User: What surface does this minibinder cover on its target, a pentapeptide repeat-containing protein from Clostridiaceae?

Target: MFNKMEFENEKFNNIDAYEENLSDRTFVDCEFINCDFSEVNFSLSTFEDCVFKGCNLTLTNFKESRLRGVLFHECKLMGINFSYCDTFIVEMNFEKNIISNCNFSSLNLKKTSFKECEISSSDFVDSNLEECNFSNAIFSKSIFSNTTLKKANFTEAKGYDIDPTNNNIKKAKFSLPEAMGLLKHLDIVIK

Starting binder: SEELIKKYEKYKKLAYEANAEKIIVRKQLQAAIARHGGKNTPEVQALKAKVKSVRGKLRANAKEAERLYRLIKDEEGDGDEGGEEKFN

Predicted structure:
Amino acid sequence: MFNKMEFENEKFNNIDAYEENLSDRTFVDCEFINCDFSEVNFSLSTFEDCVFKGCNLTLTNFKESRLRGVLFHECKLMGINFSYCDTFIVEMNFEKNIISNCNFSSLNLKKTSFKECEISSSDFVDSNLEECNFSNAIFSKSIFSNTTLKKANFTEAKGYDIDPTNNNIKKAKFSLPEAMGLLKHLDIVIK
Amino acid sequence: SEELIKKYEKYKKLAYEANAEKIIVRKQLQAAIARHGGKNTPEVQALKAKVKSVRGKLRANAKEAERLYRLIKDEEGDGDEGGEEKFN
């Protein structure tokens, strides 16, 4: 199936690629629909203007990959370390995904969308999250530390745990009542 | 050398500019696709060609910036300290 090194304007439907080594490939303007990429090695691969729809990306290896215009839509993203991606021009967006145990630390994710994602046990430490769209996202046990969240959108988001003394939330958008949780980091008593 | 550093900064700037342009043109393409109900009209075709052109510029300039970065690191000595550092 993936017997070439370069793919352009191709659609891959219902592919079972579990544990395959797909390193050092180039995908341009490709769509991956309902594929099982769990435990796939995509290290050193380049994705330009690609879409993953309904894919399983559990423990998928993106080390040193170039993610330049990638959308993950309705995917399962579990145990992925995005902090090891090639950081020269990173552009990826996330919509309606299940994201669990992923590492997004030390990345420039300015204007990245995570709208309507369920995000659990994931790490955003030291990342630029300025103008990120987290609208309607559901968080649990996720770490925001030393981030800029300026103008980020948390409208209708739930379950985030953000310390405003350690993260820059200037002009970020929040909804009540969930925004009241920000106060718990101020070491104050609310009765 | 200073000449390598100047060339590196030039191609780094060109790569970031090409990426910014690609983002804009891709948004224009998506809007055109929506307006035309997914049909491959002449407007959609022209925007697809423009995306492909800008993608080529991004790829070429990024590759050159990366090559120059590695040459600069090789000039700074025995190579691998700080090699593979992020460009940003």
């Amino acid at each position: 199936m993936f017997n070439k090194m370069e793919f352009e304007n191709e659609k891959f439907n219902n592919i079972d690629a579990y544990e395959e080594n797909l390193s050092d490939r180039t995908f341009v303007d490709c769509e991956f629909i309902n594929c099982d990429f769990s435990e796939v090695n995509f290290s050193l691969s380049t994705f330009e203007d690609c879409v993953f729809k309904g894919c399983n990306l559990t423990l998928t290896n993106f080390k040193e990959s170039r993610l330049r215009g990638v959308l993950f839509h309705e995917c399962k993203l579990m145990g992925i370390n995005f902090s090891y991606c090639d950081t020269f021009i990173v552009e990826m967006n996330f919509e309606k995904n299940i994201i669990s145990n992923c590492n997004f630390s030390s990345l420039n994710l300015k204007k990245t969308s995570f709208k309507e994602c369920e995000i659990s046990s994931s790490d955003f430490v030291d990342s630029n999250l300025e103008e990120c769209n987290f609208s309607n996202a559901i968080f649990s046990k996720s770490i925001f530390s030393n981030t800029t969240l300026k103008k980020a959108n948390f409208t209708e988001a739930k379950g985030y745990d953000i310390d405003p003394t350690n993260n820059n939330i200037k002009k970020a958008k929040f909804s009540l009542p969930e925004a009241m949780g920000l106060l718990k980091h101020l070491d104050i008593v609310i009765k | 050398s200073e000449e390598l550093i100047k060339k590196y900064e030039k191609y780094k700037k060109l790569a970031y500019e090409a990426n910014a342009e690609k983002i804009i043109v891709r948004k224009q393409l998506q809007a055109a696709i929506a307006r035309h109900g997914g049909k491959n009209t002449p407007e959609v075709q022209a925007l697809k060609a423009k995306v492909k052109s800008v993608r080529g510029k991004l790829r070429a300039n990024a590759k050159e910036a990366e090559r120059l970065y590695r040459l600069i690191k090789d000039e700074e000595g025995d190579g691998d300290e700080g090699g593979e550092e992020k460009f940003n």

Reply: It covers strands and loops bearing the target's acidic Glu48 and Asp49, basic Arg66 and Arg68, and hydrophobic Phe88 and Ile89, using two helices and a tail loop. All structures and binding effects here are inferred by computation, not observed.

User: The starting binder is the current lead. Does glutamate in place of its Arg55 bring stronger binding?

Reply: No, predicted binding weakens. Arg55, on the second helix, touches target Val28 and Glu48 and forms a salt bridge with target Asp49. Glutamate loses that bridge and probably repels target Asp29 and Asp49.

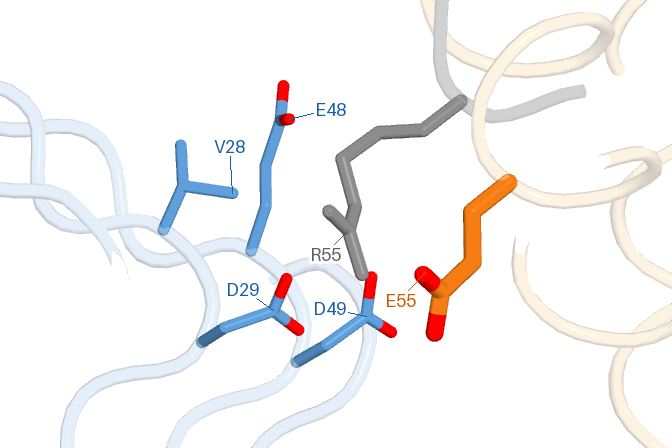
Glutamate (orange) in place of Arg55 (gray), with target Val28, Asp29, Glu48 and Asp49 (blue). Here and below, any dashes link polar atoms that lie close in one sampled model; a bond that most other predictions lack is treated as absent in the text.

User: If the lead acquires valine in place of Ala15, glutamine in place of Arg26 and isoleucine in place of Val51, which way does binding move?

Reply: Sharply downward, the prediction says. Originally, binder Ala15 touches target Phe88, while target Asp49 pairs with binder Arg26 and grazes binder Val51. The variant cannot be placed reliably, and no single swap can be blamed.

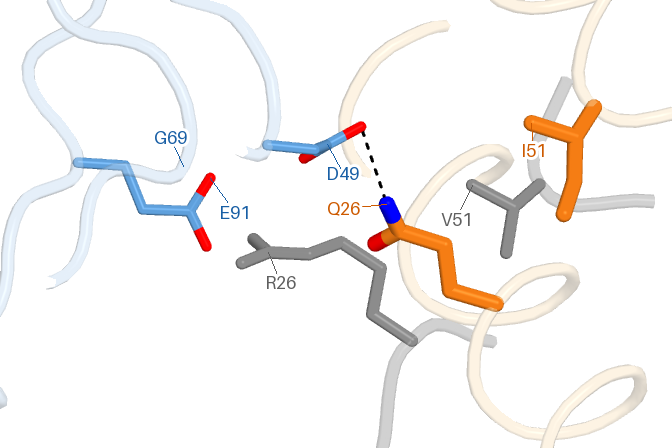
Glutamine in place of Arg26 and isoleucine in place of Val51, with target Asp49, Gly69 and Glu91.

User: Does isoleucine in place of Arg26 weaken or strengthen binding?

Reply: Neither; predicted binding is steady. This first-helix position loses its salt bridge but still touches target Asp49, suggesting the bridge is dispensable.

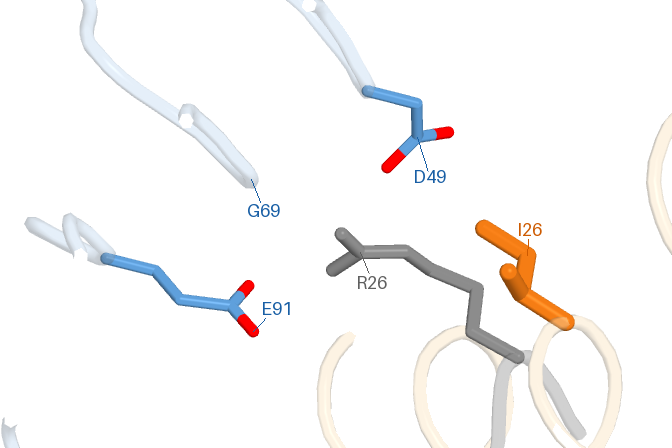
Isoleucine in place of Arg26, with target Asp49, Gly69 and Glu91.

User: Does glutamine in place of Phe87 make this a weaker binder?

Reply: Not weaker, just equivalent in the prediction. The tail trades ring packing against target Phe88 for a backbone hydrogen bond to target Thr87, perhaps an even exchange.

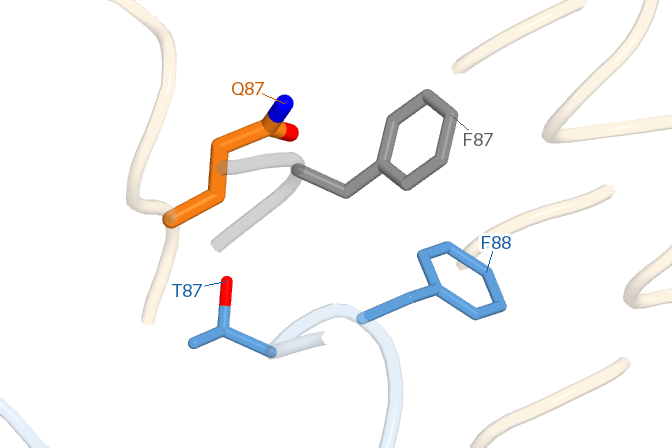
Glutamine in place of Phe87, with target Thr87 and Phe88.

User: State whether this step is favourable: glutamate in place of Lys22, tyrosine in place of Arg26 and histidine in place of Phe87.

Reply: Strongly unfavourable, as computed, with no trustworthy bound arrangement. The swaps remove two positive partners of target Asp49 and alter a contact with target Phe88. An acid facing that aspartate may hurt, but its effect is not isolated.

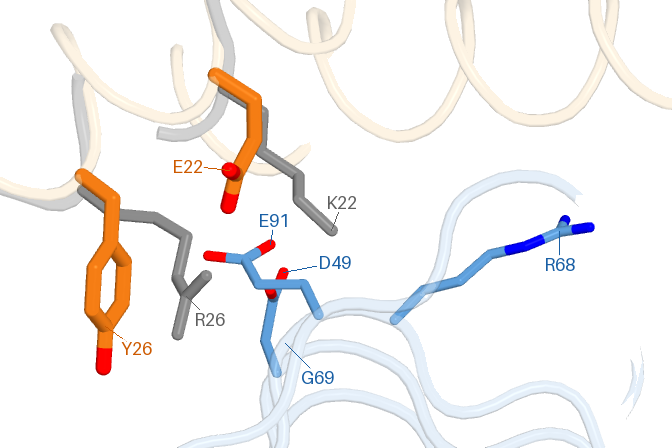
Glutamate in place of Lys22 and tyrosine in place of Arg26, overlaid on the earlier pose, with target Asp49, Arg68 and Glu91.

User: Does tyrosine in place of Lys86 give stronger binding than the lead's?

Reply: No; modelled binding roughly matches it. The tail lysine rests against target Thr87, whereas tyrosine finds no lasting partner, so that contact seems to matter little.

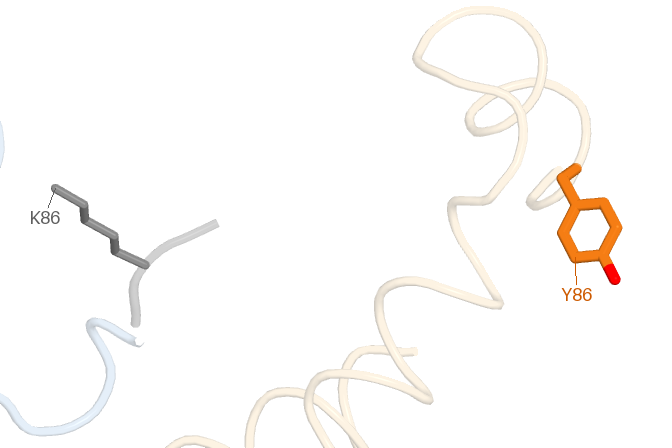
Tyrosine in place of Lys86, with the old binder overlaid on the new pose.

User: Suppose the lead takes leucine in place of Lys22, threonine in place of Glu66 and valine in place of Phe87. Where does binding go?

Reply: Downward, by prediction. Binder position 22 loses its salt bridge to target Asp49 and its hydrogen bond to the backbone of target Arg68. Binder position 66 loses its bridge to target Arg66. Valine still touches target Phe88, so the lost polar links are plausible causes, though unproven.

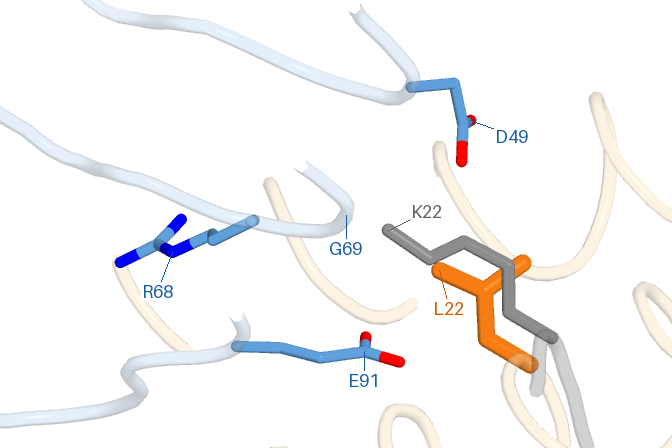
Leucine in place of Lys22, with target Asp49, Arg68 and Glu91.

User: Do valine in place of Arg26, methionine in place of Glu66 and glycine in place of Asn88 weaken or strengthen the binder?

Reply: They weaken its predicted binding. Salt bridges from the swapped positions to target Asp49 and Arg66 disappear. Methionine reaches target Phe88 and the glycine backbone hydrogen-bonds to target Asn108, apparently without compensating.

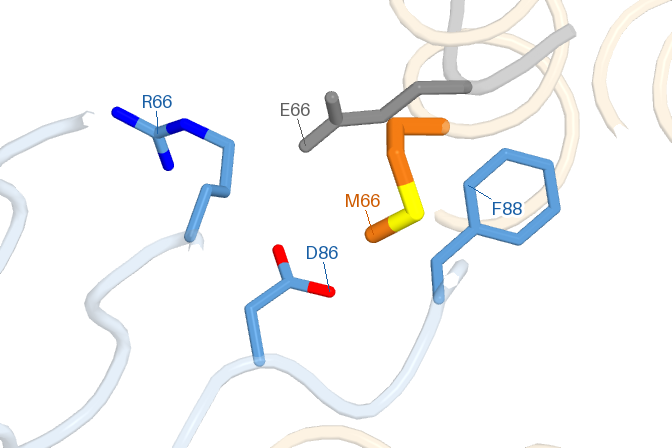
Methionine in place of Glu66, with target Arg66, Asp86 and Phe88.

User: I wonder whether tyrosine in place of Arg26, alone, makes a weaker binder.

Reply: Not weaker; it is computed to be about equivalent. Like isoleucine, tyrosine lies against target Asp49 without a charge pair. Binder Lys22 gains a bridge to target Glu91, which may offset the loss.

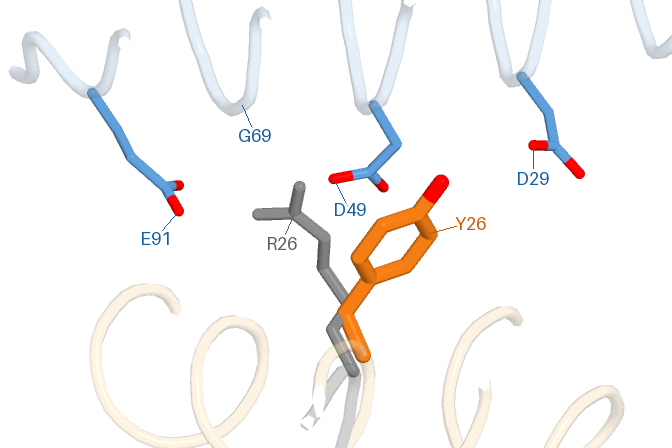
Tyrosine in place of Arg26, with target Asp29, Asp49 and Glu91.

User: Is histidine in place of binder Arg55 favourable or unfavourable?

Reply: Unfavourable, as modelled. Histidine hydrogen-bonds to target Glu48 and Asp49 but gives up the salt bridge and the contact with target Val28. A shorter, mostly neutral side chain seems a poor substitute in this acidic patch.

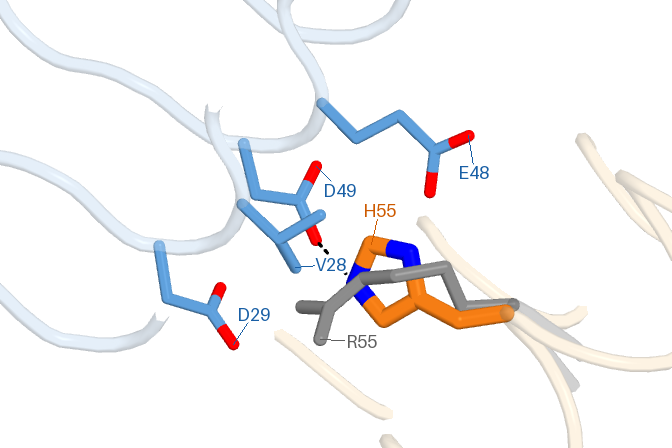
Histidine in place of Arg55, with target Val28, Glu48 and Asp49.

User: Does histidine in place of Tyr16 bring stronger binding than the lead's?

Reply: Yes, stronger binding is predicted. On the first helix, histidine keeps tyrosine's packing against target Phe88 and Ile89 and adds a hydrogen bond to that phenylalanine's backbone. The smaller ring may fit this loop better. This variant becomes the current lead.

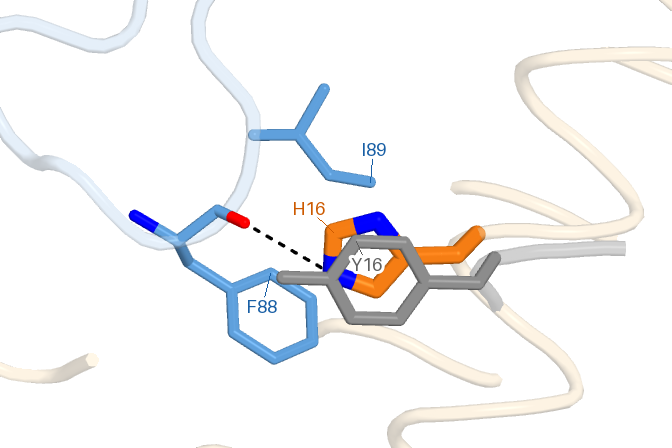
Histidine in place of Tyr16, with target Phe88 and Ile89.

User: If that lead acquires methionine in place of Phe87, which way does binding move?

Reply: Upward, the prediction says. In this lead, Phe87 has no stable partner. Methionine, perhaps through its flexibility, settles against target Phe88 while its backbone hydrogen-bonds to target Thr87. Binder Leu58 now meets target Ile89 and binder Glu66 pairs with target Arg68, although binder His16 loses its hydrogen bond. The swap is kept.

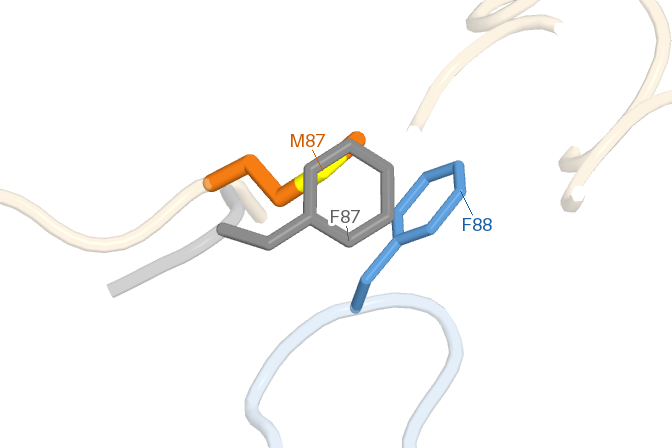
Methionine in place of Phe87, with target Phe88 and the old binder overlaid on the new pose.

User: Does aspartate in place of binder Glu85 weaken or strengthen binding?

Reply: Neither; computed binding holds steady. Both acids lack a persistent target contact at this tail position, and the lead keeps glutamate.

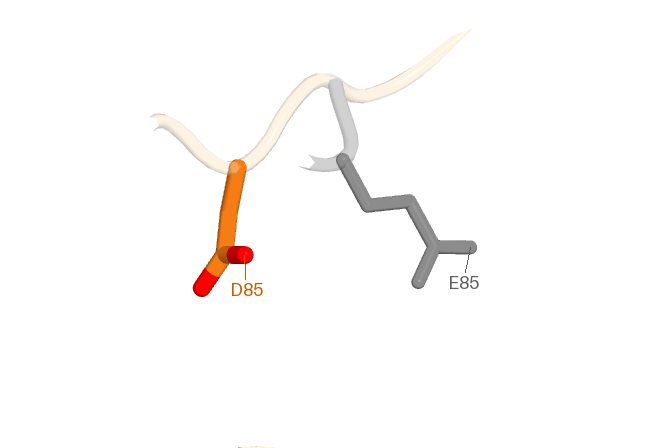
Aspartate in place of Glu85.

User: Do phenylalanine in place of Tyr8, glutamine in place of Arg59 and lysine in place of Gly83 make a weaker binder?

Reply: Not weaker; predicted to be stronger, in fact. On the second helix, glutamine replaces a salt bridge to target Glu48 with a hydrogen bond and packing, while binder Arg26 gains a bridge to target Glu91. Binder positions 8 and 83 hold no lasting contact before or after. This step cannot apportion the credit, and all three swaps join the lead.

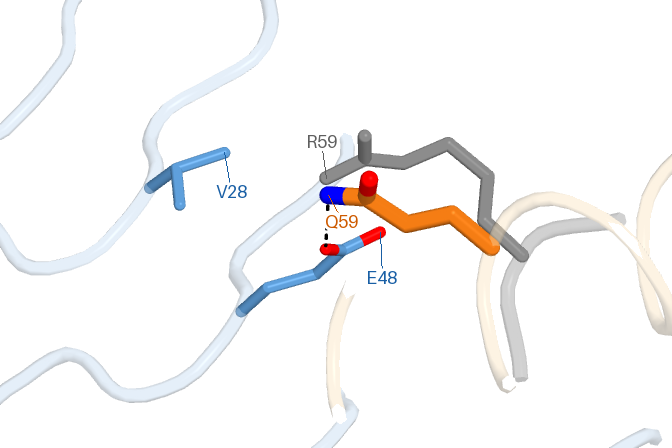
Glutamine in place of Arg59, with target Val28 and Glu48.

User: State whether glutamate in place of Lys12, leucine in place of Arg55 and tyrosine in place of Leu58 are favourable for the binder.

Reply: Very unfavourable, by prediction. In the lead, Lys12 brushes target Phe88, Arg55 bridges to target Asp49 and Leu58 touches target Ile89. The variant has no dependable placement. Losing the arginine is a plausible cause, but the other swaps may contribute.

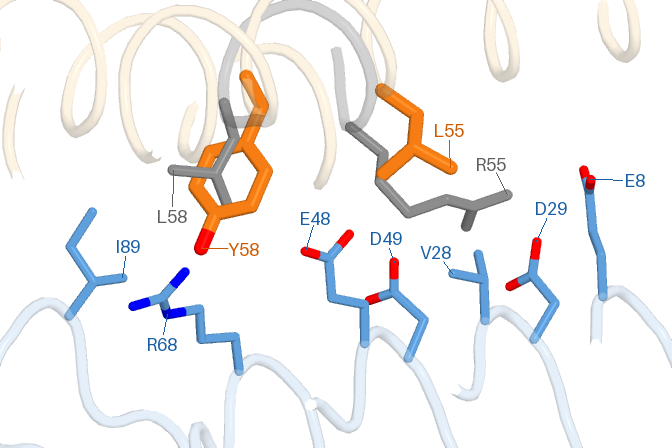
Leucine in place of Arg55 and tyrosine in place of Leu58, with target Val28, Asp49 and Ile89.

User: Does asparagine in place of Arg55 improve on the lead?

Reply: No, modelled binding weakens greatly. Asparagine offers target Asp49 a hydrogen bond instead of a salt bridge and misses target Val28. Binder Leu58 and Glu66 also lose their packing against the target's hydrophobic loop. Charge and reach both appear important.

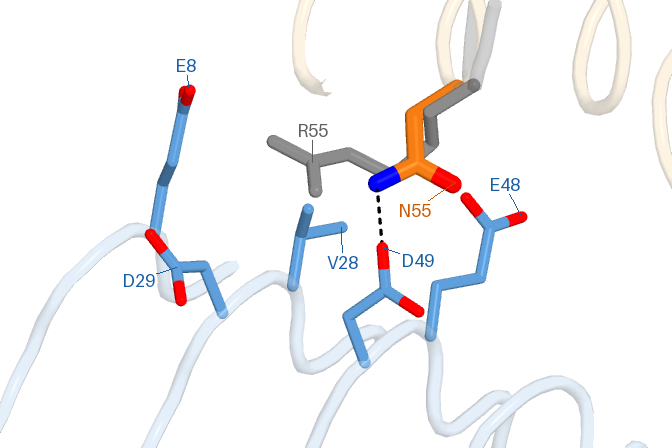
Asparagine in place of Arg55, with target Val28, Glu48 and Asp49.

User: With arginine in place of the lead's Asn88, where would binding move?

Reply: Probably nowhere; the prediction stays flat. The binder's end residue trades a hydrogen bond to target Thr87 for packing there and a hydrogen bond to the backbone of target Ser106. The swap is not kept.

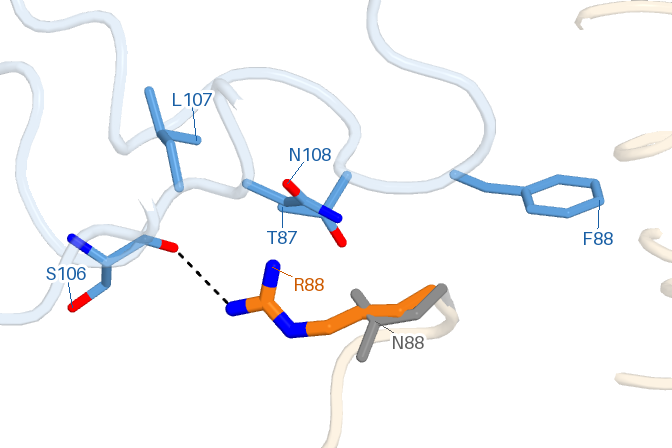
Arginine in place of Asn88, with target Thr87, Phe88 and Ser106.

User: Which design is best overall?

Reply: The current lead, carrying Phe8, His16, Gln59, Lys83 and Met87. It is predicted to bind far better than the start, with a confidently modelled interface.

Final binder: SEELIKKFEKYKKLAHEANAEKIIVRKQLQAAIARHGGKNTPEVQALKAKVKSVRGKLQANAKEAERLYRLIKDEEGDGDEGKEEKMN

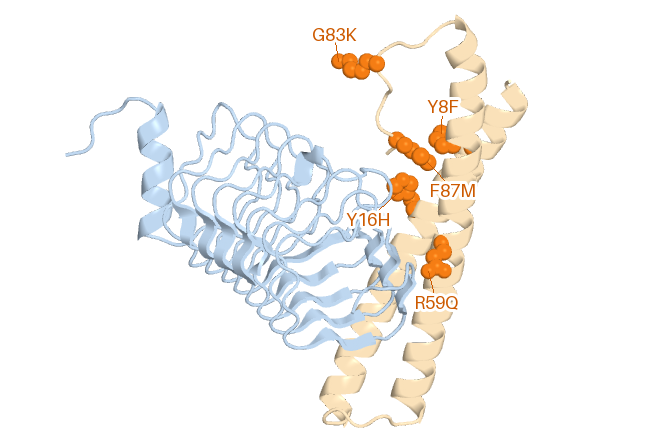
The final complex, with the target pale blue, the binder pale orange and changed side chains as orange spheres.

User: What does this target want from a binder?

Reply: The predictions favour long, positive side chains around target Asp49, above all binder Arg55, where glutamate, histidine and asparagine each fare worse. Binder Lys22 there, and binder Glu66 facing target Arg66 and Arg68, look worth keeping, though the evidence comes from combined swaps. The same caution applies to binder Gln59 beside target Glu48.

Around target Phe88 and Ile89, they favour a compact ring at binder position 16 and flexible methionine at 87, alongside packing from binder Ala15, Asn19, Leu58 and Ala65. Binder positions 26, 85, 86 and 88 tolerate the single swaps tried. The main things to avoid are acids facing the acidic patch and shorter, neutral replacements for binder Arg55.